# Mutations in a minibinder against an Ectocarpus protein

The target was the calcium/calmodulin-dependent protein kinase II association-domain-containing protein from Ectocarpus.

Target sequence: MMNFGKMPAGRTASRLARVVSKSESSIQSSVRAGGSMNALLSTRSGLTVTQAATRLTAVKLPVRQMSGQADYAANYTSDQKAVDAATRNWRDTVTSNTEDAPKKTAAIYADDALFWGTVSEQVRNTPEHVYDYFDFFARMPKLSMVAYDPAPPRIHGDFAIHAGAYTFAWAGADGAMTETRARFTFAYRRENGKWVMVEHHSSAMPKAPPGLKPAQH

Starting minibinder: MASREDLSPEEERDRLRERIEAKLRRGPDAGARRQVRDLLAMVEFYFGPDFEAEARELLDRHDRR

This is the structural model for those sequences.
């Protein structure tokens, strides 16, 4: 009777997001033996054996294609940092796997917010309707975010836009972890010194045409 | 707050079914009908068509009462 048999395979985005972005964190602490001139040229912290591998898998120059968040965040203004922190708070709350995650997540949205859930036909435009969405979504088994790829927050006075893509993972019908990637836009309004979420749009990635490999970009 | 216990996949499915059934029981006003439709779409997207069919059968049984 209960049957999760055919889970969609989910994206095999390779779960590296949570495991470790090799992109930056493991690199920064290992400096040393590298010649000082290399340090100058690379700042590619670390010249250990790991550094050689790191150079191959490369700390690339940050590209405008929403590569590693850490490089952009280092240059954020105070407002950009605050908006980025607000979005990360939303991420951490919705994936907390706690009994109160649905209530706490819904409370992040302003009373007048609009929320367009990834597969929901109905716009969620009341606190009750926002809660109803997360009463399902935030309770999904082992929900986590395995990739978080935002563009830098854009600040326009007392409004801000924070957009990008994220990949959620959860335990599917057979207990195996399944993933989906979606594109997001958050809008914020500044109120009493804080950035309050007033809109969130989440949309699934379009499917590749049959018989065609996914586009590279 | 402490994380929930690790549940087996079967226990997780049972909990999910119970939550879906509770939402279906709320009755068929216009707002509830839209919420049920959205719930079924989410169930199919996240857990697949077989589980969505089970949820739809529960709804059909409820409507016959």
């Amino acid at each position: 009777m209960m049957n999760f048999g055919k889970m969609p395979a989910g994206r095999t985005a390779s779960r590296l997001a949570r495991v470790v972005s090799k992109s930056e964190s493991s690199i920064q602490s290992s400096v040393r033996a590298g010649g000082s001139m290399n340090a100058l040229l690379s700042t590619r912290s670390g010249l250990t054996v790991t550094q050689a591998a790191t150079r191959l898998t490369a700390v690339k120059l940050p590209v405008r294609q929403m590569s590693g968040q850490a490089d952009y965040a280092a240059n954020y203004t105070s407002d950009q940092k605050a908006v980025d922190a607000a979005t990360r708070n939303w991420r951490d709350t919705v994936t907390s796997n706690t009994e109160d995650a649905p209530k706490k997540t819904a409370a992040i949205y302003a009373d007048d917010a609009l929320f367009w859930g990834t597969v929901s036909e109905q716009v969620r435009n009341t606190p009750e309707h926002v809660y109803d969405y997360f009463d399902f979504f935030a309770r999904m088994p082992k929900l986590s975010m395995v990739a978080y790829d935002p563009a830098p927050p854009r600040i326009h006075g007392d409004f801000a836009i924070h957009a990008g893509a994220y990949t959620f993972a959860w335990a599917g019908a057979d207990g195996a972890m399944t993933e989906t990637r979606a594109r997001f836009t958050f809008a914020y309004r500044r109120e009493n010194g804080k950035w309050v979420m007033v809109e969130h749009h989440s949309s699934a990635m379009p499917k590749a045409p049959p018989g065609l490999k996914p586009a590279q970009h | 707050m402490a994380s929930r216990e690790d549940l087996s996949p079967e226990e997780e499915r049972d909990r999910l079914r119970e939550r879906i059934e509770a939402k279906l029981r709320r009755g068929p006003d216009a707002g509830a009908r839209r919420q049920v439709r959205d719930l079924l779409a989410m169930v199919e997207f996240y857990f697949g068509p077989d589980f969505e069919a089970e949820a739809r059968e529960l709804l059909d049984r409820h409507d016959r009462r």

All structures and effects described here were computed, and none was confirmed by experiment.

## Round 1: D14I + L16M + E54Y

Predicted affinity for the D14I + L16M + E54Y variant fell sharply, and the starting design remained the parent sequence. In the binder's first helix, Met16 kept leucine's contact with target Phe136 and also reached Met140. Positions 14 and 54 had no lasting contact before or after. The binder moved and its Phe47 lost target Trp170, but these changes did not single out a responsible mutation.

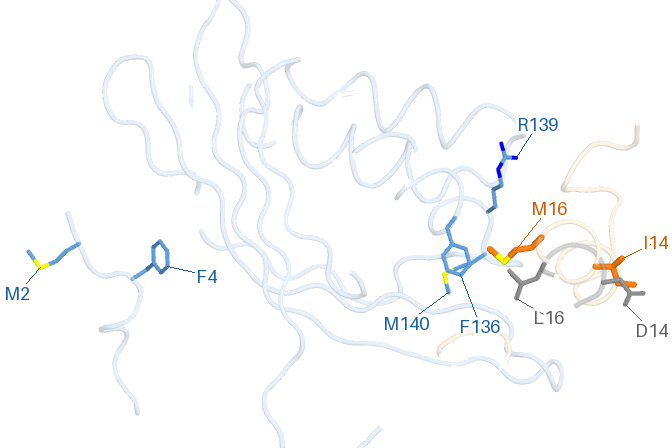
L16M and D14I near target Phe136, Arg139 and Met140, with old side chains in gray, new ones in orange and target residues in blue. Each close-up shows one of several predicted models, with close polar atoms joined by dashes; the text follows the consensus of the predictions, so the two can differ.

## Round 2: F45Y

The F45Y variant was predicted to be about as able to bind the target as the parent sequence, and was not retained. In the second helix, tyrosine preserved phenylalanine's packing against target Val119 and Thr180 and added a hydrogen bond to Thr180. That bond may only have repaid the cost of taking the hydroxyl out of water.

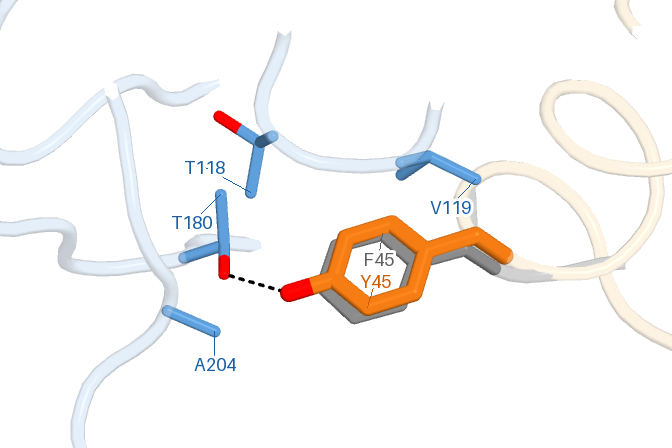
F45Y beside target Thr118, Val119 and Thr180.

## Round 3: F47V

When introduced into the binder, F47V severely impaired predicted binding and was discarded. Phe47, in the second helix, had lain against target Phe136, Met140, Pro141, Trp170 and Gly172. The variant could not be placed reliably, so its contacts were unknown. Valine was probably too small to fill this largely nonpolar site.

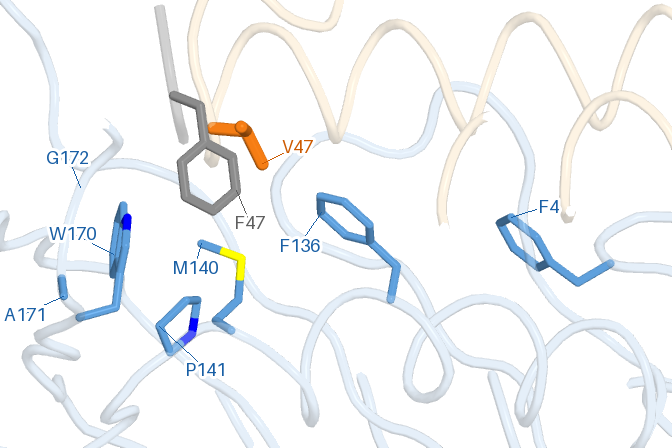
F47V among target Phe136, Met140, Pro141, Trp170 and Gly172.

## Round 4: P9D

Predicted affinity went down with P9D, and the parent sequence stood. Pro9, early in the first helix, had rested against target Gly175. Aspartate only grazed target Pro8 as the binder moved. A charged side chain was plausibly a poor substitute for the rigid, nonpolar ring.

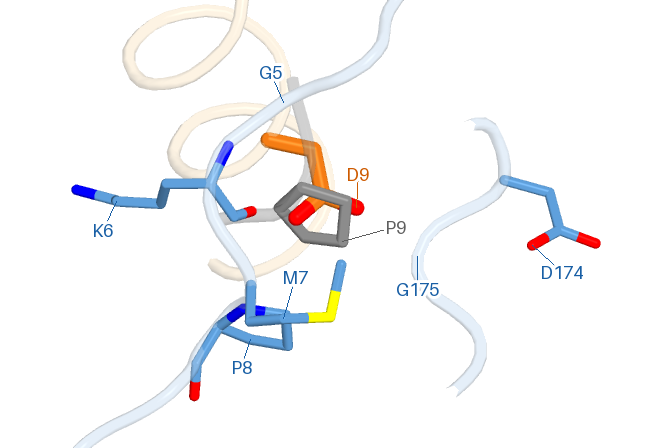
P9D near target Pro8, Asp174 and Gly175.

## Round 5: L39W

The L39W variant was expected to bind the target better, and it became the parent sequence. Leucine in the second helix had touched target Phe136. Tryptophan kept that contact, extended to Asp135, and hydrogen-bonded to Asp132, including its backbone. An indole combines a broad ring with an NH donor, which probably suited a target helix bearing aromatic and acidic residues together.

As the binder resettled, its Arg19 gained a bond to the backbone of target Asp135 and its Tyr46 reached Val119, while its Asp38 let go of target Ser120 and Glu121.

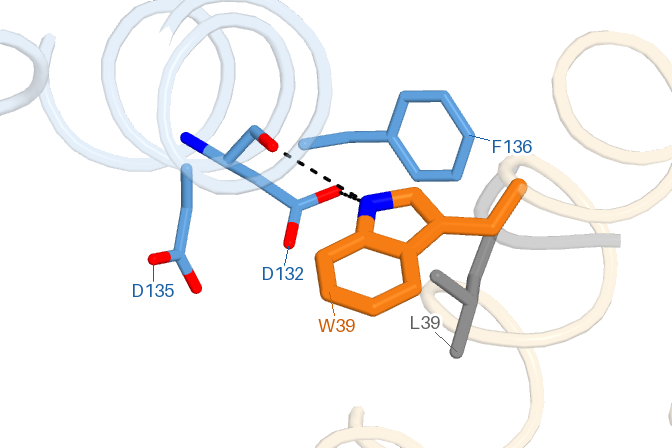
L39W with target Asp132, Asp135 and Phe136, the old binder superimposed on the new placement.

## Round 6: A2I + E12I

Together, A2I + E12I improved predicted binding, and both were carried forward. Position 2, in the N-terminal loop, stayed clear of the target. In the first helix, Ile12 kept glutamate's contact with target Pro141 and added Ala171, a sensible match of nonpolar groups. Binder Asp6 and Arg19 also gained salt bridges to target Lys142 and Asp135, respectively, though Pro9 left target Gly175. E12I was the likelier contributor, but it was not tested alone.

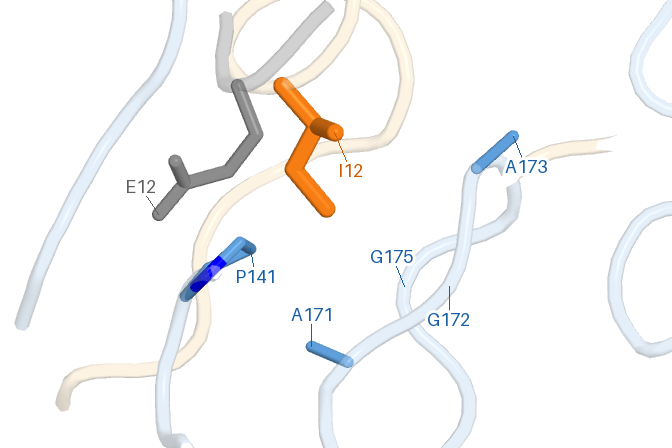
E12I beside target Pro141 and Ala171, with the old binder overlaid on the new placement.

## Round 7: M1L + R17F + Y46V

Predicted affinity declined for M1L + R17F + Y46V, which was set aside. In the second helix, Val46 retained tyrosine's contacts with target Val119, Met140 and Trp170, including the backbone hydrogen bond to Trp170, but exchanged Phe137 for Phe136. Neighboring binder Phe47 lost target Phe136 and Met140, and binder Arg19 lost its salt bridge. Neither Leu1 nor Phe17 engaged the target. Removing the tyrosine ring may have loosened the nonpolar core, although its effect was not isolated.

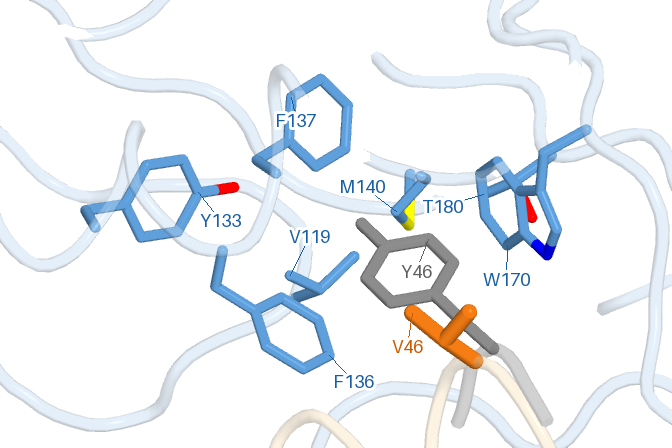
Y46V among target Val119, Phe136, Phe137, Met140 and Trp170.

## Round 8: D6A + E18D + D38I

The D6A + E18D + D38I variant was predicted to be far less able to bind, and the parent sequence was kept. Binder Asp6 in the loop and Asp38 in the second helix had formed salt bridges with target Lys142 and Arg124, respectively, which alanine and isoleucine could not replace. The shorter Asp18 also lost glutamate's contact with target Lys6. Removing both charge pairs at once offered a plausible explanation.

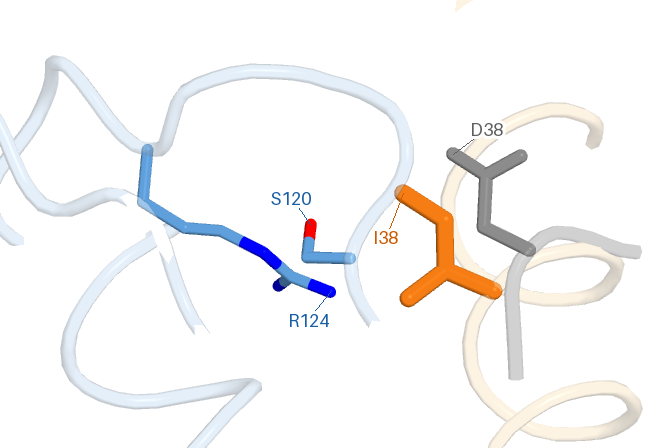
D38I near target Ser120 and Arg124, with the old binder superimposed on the new placement.

## Round 9: I12R + R13F

Introducing I12R + R13F greatly weakened predicted binding, and the pair was dropped. The binder adopted a different placement, in which Arg12 lacked isoleucine's contacts with target Pro141 and Ala171 and lay near the positive Lys142. Phe13 lost arginine's faint contact with target Met7. Charge repulsion and lost packing at position 12 were the likeliest causes.

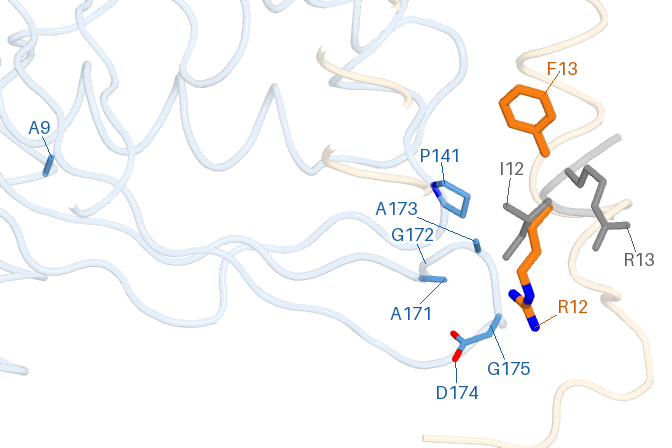
I12R and R13F near target Pro141 and Ala171 through Gly175.

## Round 10: R13A + D14E

Predicted affinity stayed about the same with R13A + D14E, so neither was adopted. These first-helix positions had only brushed target Met7 and Lys6, and the replacements made no lasting contact. Binder Asp6 and Arg19 lost their salt bridges, but Arg19 bonded to the backbone of target Phe136 and escaped the like charge of Arg139. These changes may have offset one another.

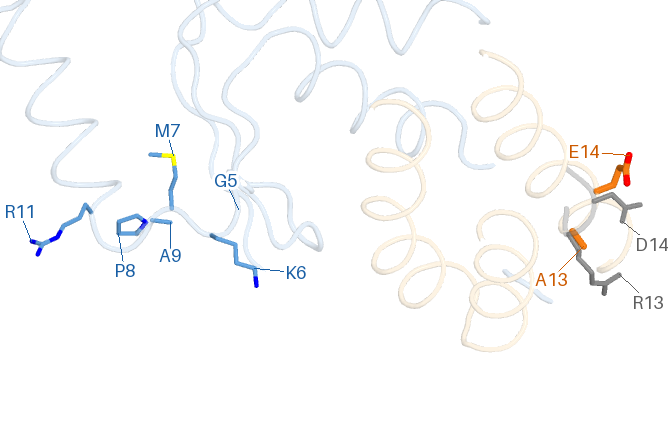
R13A and D14E near target Lys6, Met7 and Pro8.

## Round 11: R4L

The R4L variant was expected to bind about as well as the parent sequence, and was not kept. Arg4 in the loop had no stable partner, and leucine merely skimmed target Lys142 and Gly175. Binder Asp6 again lost its salt bridge without evident cost, suggesting that this pair mattered little alone.

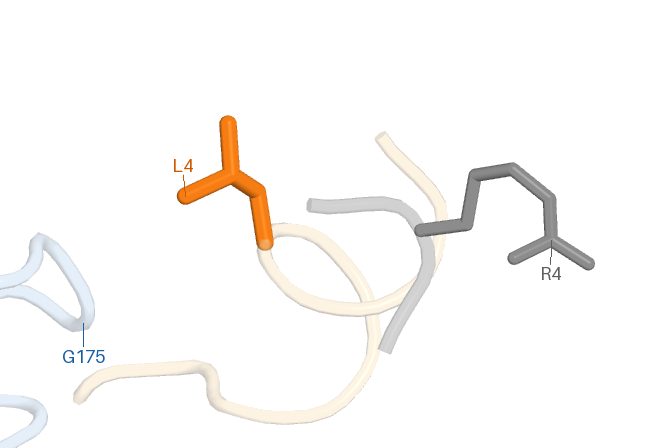
R4L near target Gly175, with the old binder overlaid on the new placement.

## Round 12: E18D + Q35N

When introduced together, E18D + Q35N had little effect on predicted binding, and the parent sequence was unchanged. Both shortened a side chain while preserving its functional group. Asp18 lost target Lys6, while Asn35, in the second helix, stayed against target Asp132 but gave up glutamine's hydrogen bond to Glu128. Both lost contacts appeared dispensable, making E18D an unlikely main cause of the decline in round 8.

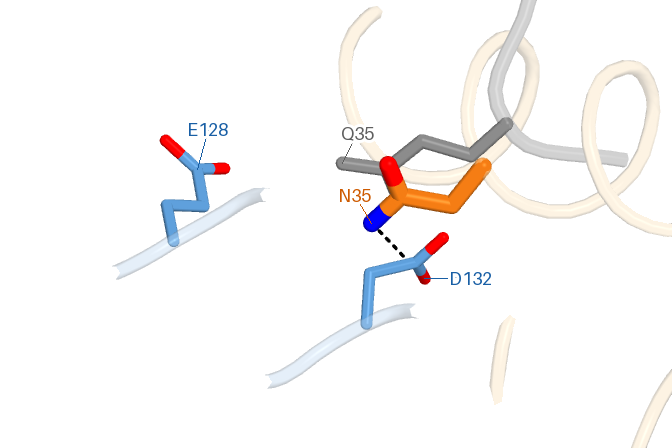
Q35N beside target Glu128 and Asp132.

## Round 13: E5S + G31E + Q35S

Predicted affinity rose for E5S + G31E + Q35S, which became the parent sequence. Glu5 had only glanced off target Lys142, whereas Ser5 hydrogen-bonded to the backbone of target Gly175, partly through its own backbone, and lay against Met177. In the second helix, Ser35 traded the bond to target Glu128 for one to Asp132, and Glu31 lightly touched target His129 where glycine had made no lasting contact. The salt bridge from binder Asp6 was lost. Small polar side chains may have permitted a closer approach, but the gain could be assigned only to the set.

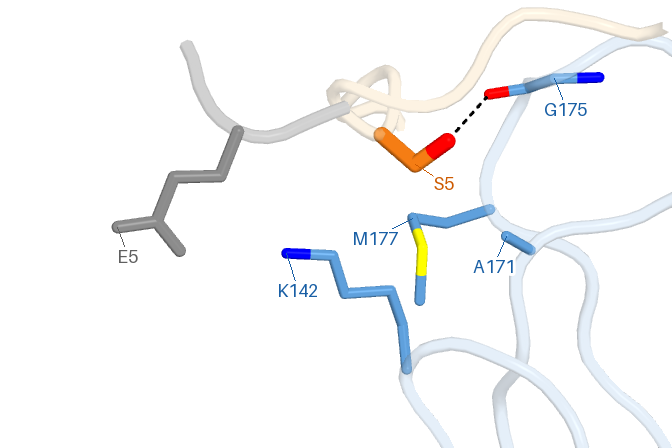
E5S with target Lys142, Gly175 and Met177, the old binder superimposed on the new placement.

## Round 14: K23Y

K23Y was predicted to leave the binder much less able to bind, and was rejected. From the first helix, Lys23 had formed salt bridges with target Asp132 and Asp135. Tyrosine touched and hydrogen-bonded to Asp132 but supplied no positive charge. Binder Arg19 and Trp39 also lost some of their hold on this target helix, and the renewed contacts of binder Asp38 with target Ser120 and Glu121 did not compensate. The acidic pair evidently favored a cation.

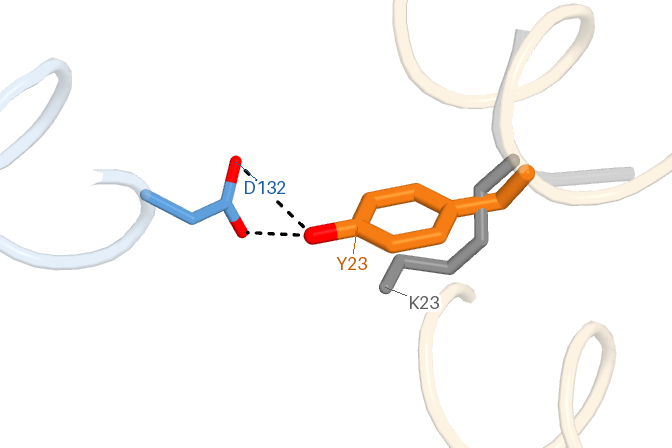
K23Y beside target Asp132, with the old binder overlaid on the new placement.

## Round 15: P9T + V43L

In combination, P9T + V43L impaired predicted binding and were not carried forward. Pro9 had been resting against target Asp174, whereas threonine contacted Ala173 and hydrogen-bonded to its backbone. Leu43, in the second helix, touched target Phe136 just as valine had. Lost proline rigidity or crowding by leucine was conceivable, but the contacts did not explain the decline.

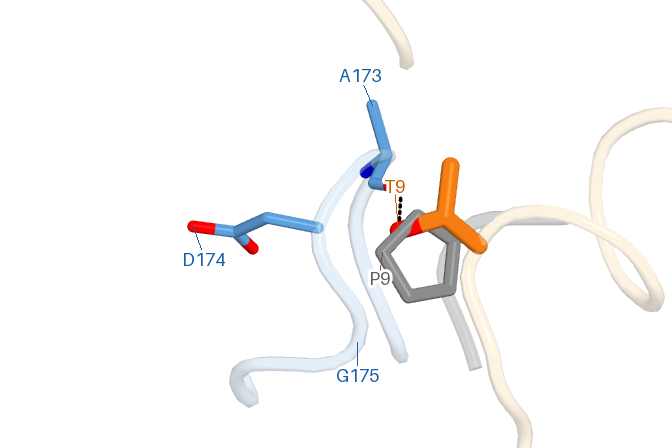
P9T near target Ala173, Asp174 and Gly175.

## Round 16: R4L + V43L

Predicted affinity dropped for R4L + V43L, leaving the parent sequence in place. Arg4 now lay lightly along target Asp174 through Met177, and leucine lost that contact. Leu43 again met target Phe136, and binder Asp6 regained its salt bridge. The recurrence of V43L cast suspicion on it, although R4L might have become costly since round 11.

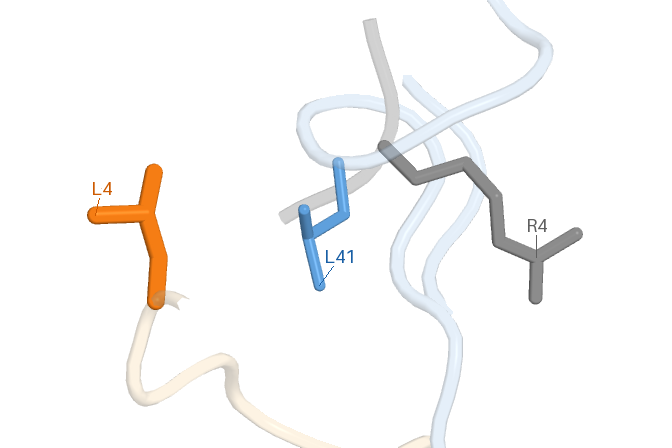
R4L with target Leu41, the old binder superimposed on the new placement.

## Round 17: S3N + P9T + V43L

The S3N + P9T + V43L variant was expected to bind less well, and was also set aside. In the loop, Asn3 preserved serine's hydrogen bond to target Met177, which joined the two backbones and needed no side chain. Thr9 and Leu43 repeated their contacts from round 15, so adding S3N did not rescue that pair.

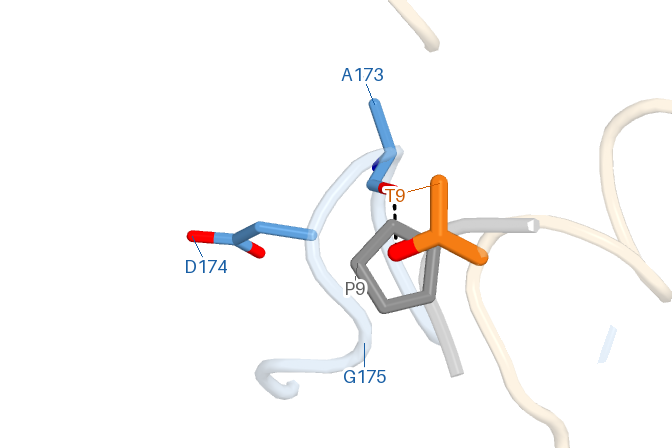
P9T beside target Ala173 through Gly175.

## Round 18: S3N + R4L + A53Q

When introduced into the binder, S3N + R4L + A53Q weakened predicted binding and were not retained. This time Asn3 lost the backbone bond to target Met177, and Leu4 lost arginine's light contacts nearby. Position 53, in the third helix, remained away from the target. Detachment of the loop probably outweighed a new hydrogen bond between binder Glu31 and target His129.

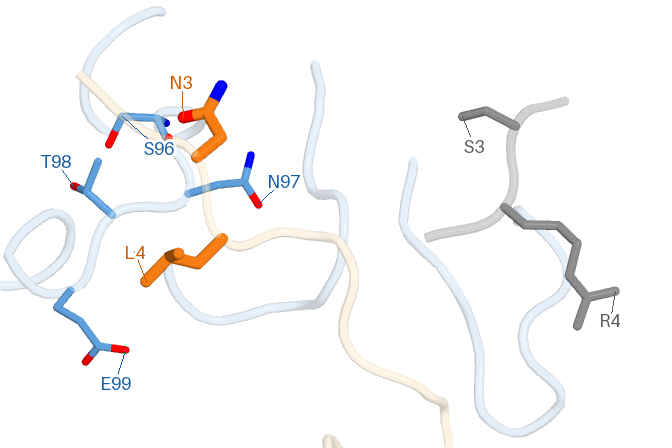
R4L and S3N near target Ser96 through Glu99, with the old binder overlaid on the new placement.

## The final design and what the predictions favored

The best design came from round 13 and carried A2I + E5S + E12I + G31E + Q35S + L39W. Its modelled interface was confident, and its predicted binding was far better than that of the starting design.

Final minibinder: MISRSDLSPEEIRDRLRERIEAKLRRGPDAEARRSVRDWLAMVEFYFGPDFEAEARELLDRHDRR

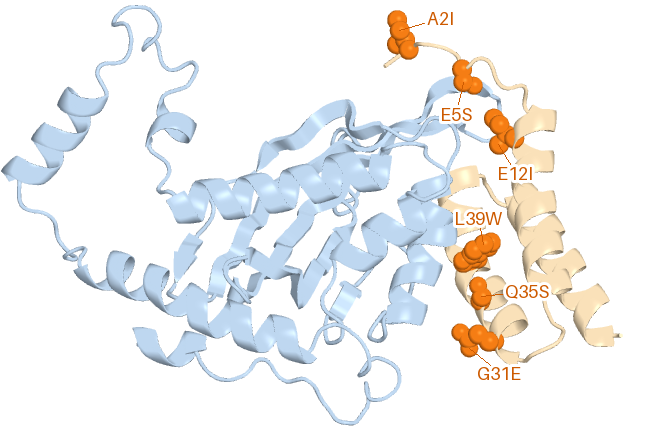
The final complex, with the target in pale blue, the binder in pale orange and side chains differing from the start as orange spheres.

The predictions favored a nonpolar core, with binder Met42, Val43, Phe45, Tyr46 and Phe47 covering the target surface around Val119, Phe136, Met140 and Trp170. A large ring was preferred at position 47 and probably at 46, while either phenylalanine or tyrosine served at 45. Isoleucine at position 12 appeared to suit target Pro141 and Ala171.

At target Asp132 and Asp135, the predictions favored a positive charge from binder Lys23 and a hydrogen-bonding ring from Trp39, accompanied by Arg19 and Ser35. Along target Gly175 to Met177, they favored a closely held binder loop, with backbone bonds from Ser3 and Ser5.

The clearest changes to avoid were shrinking Phe47, replacing Lys23 with tyrosine and putting aspartate in place of Pro9. Arginine at position 12, leucine at 43 and the joint removal of Asp6 and Asp38 also accompanied weaker predicted binding, though only alongside other mutations.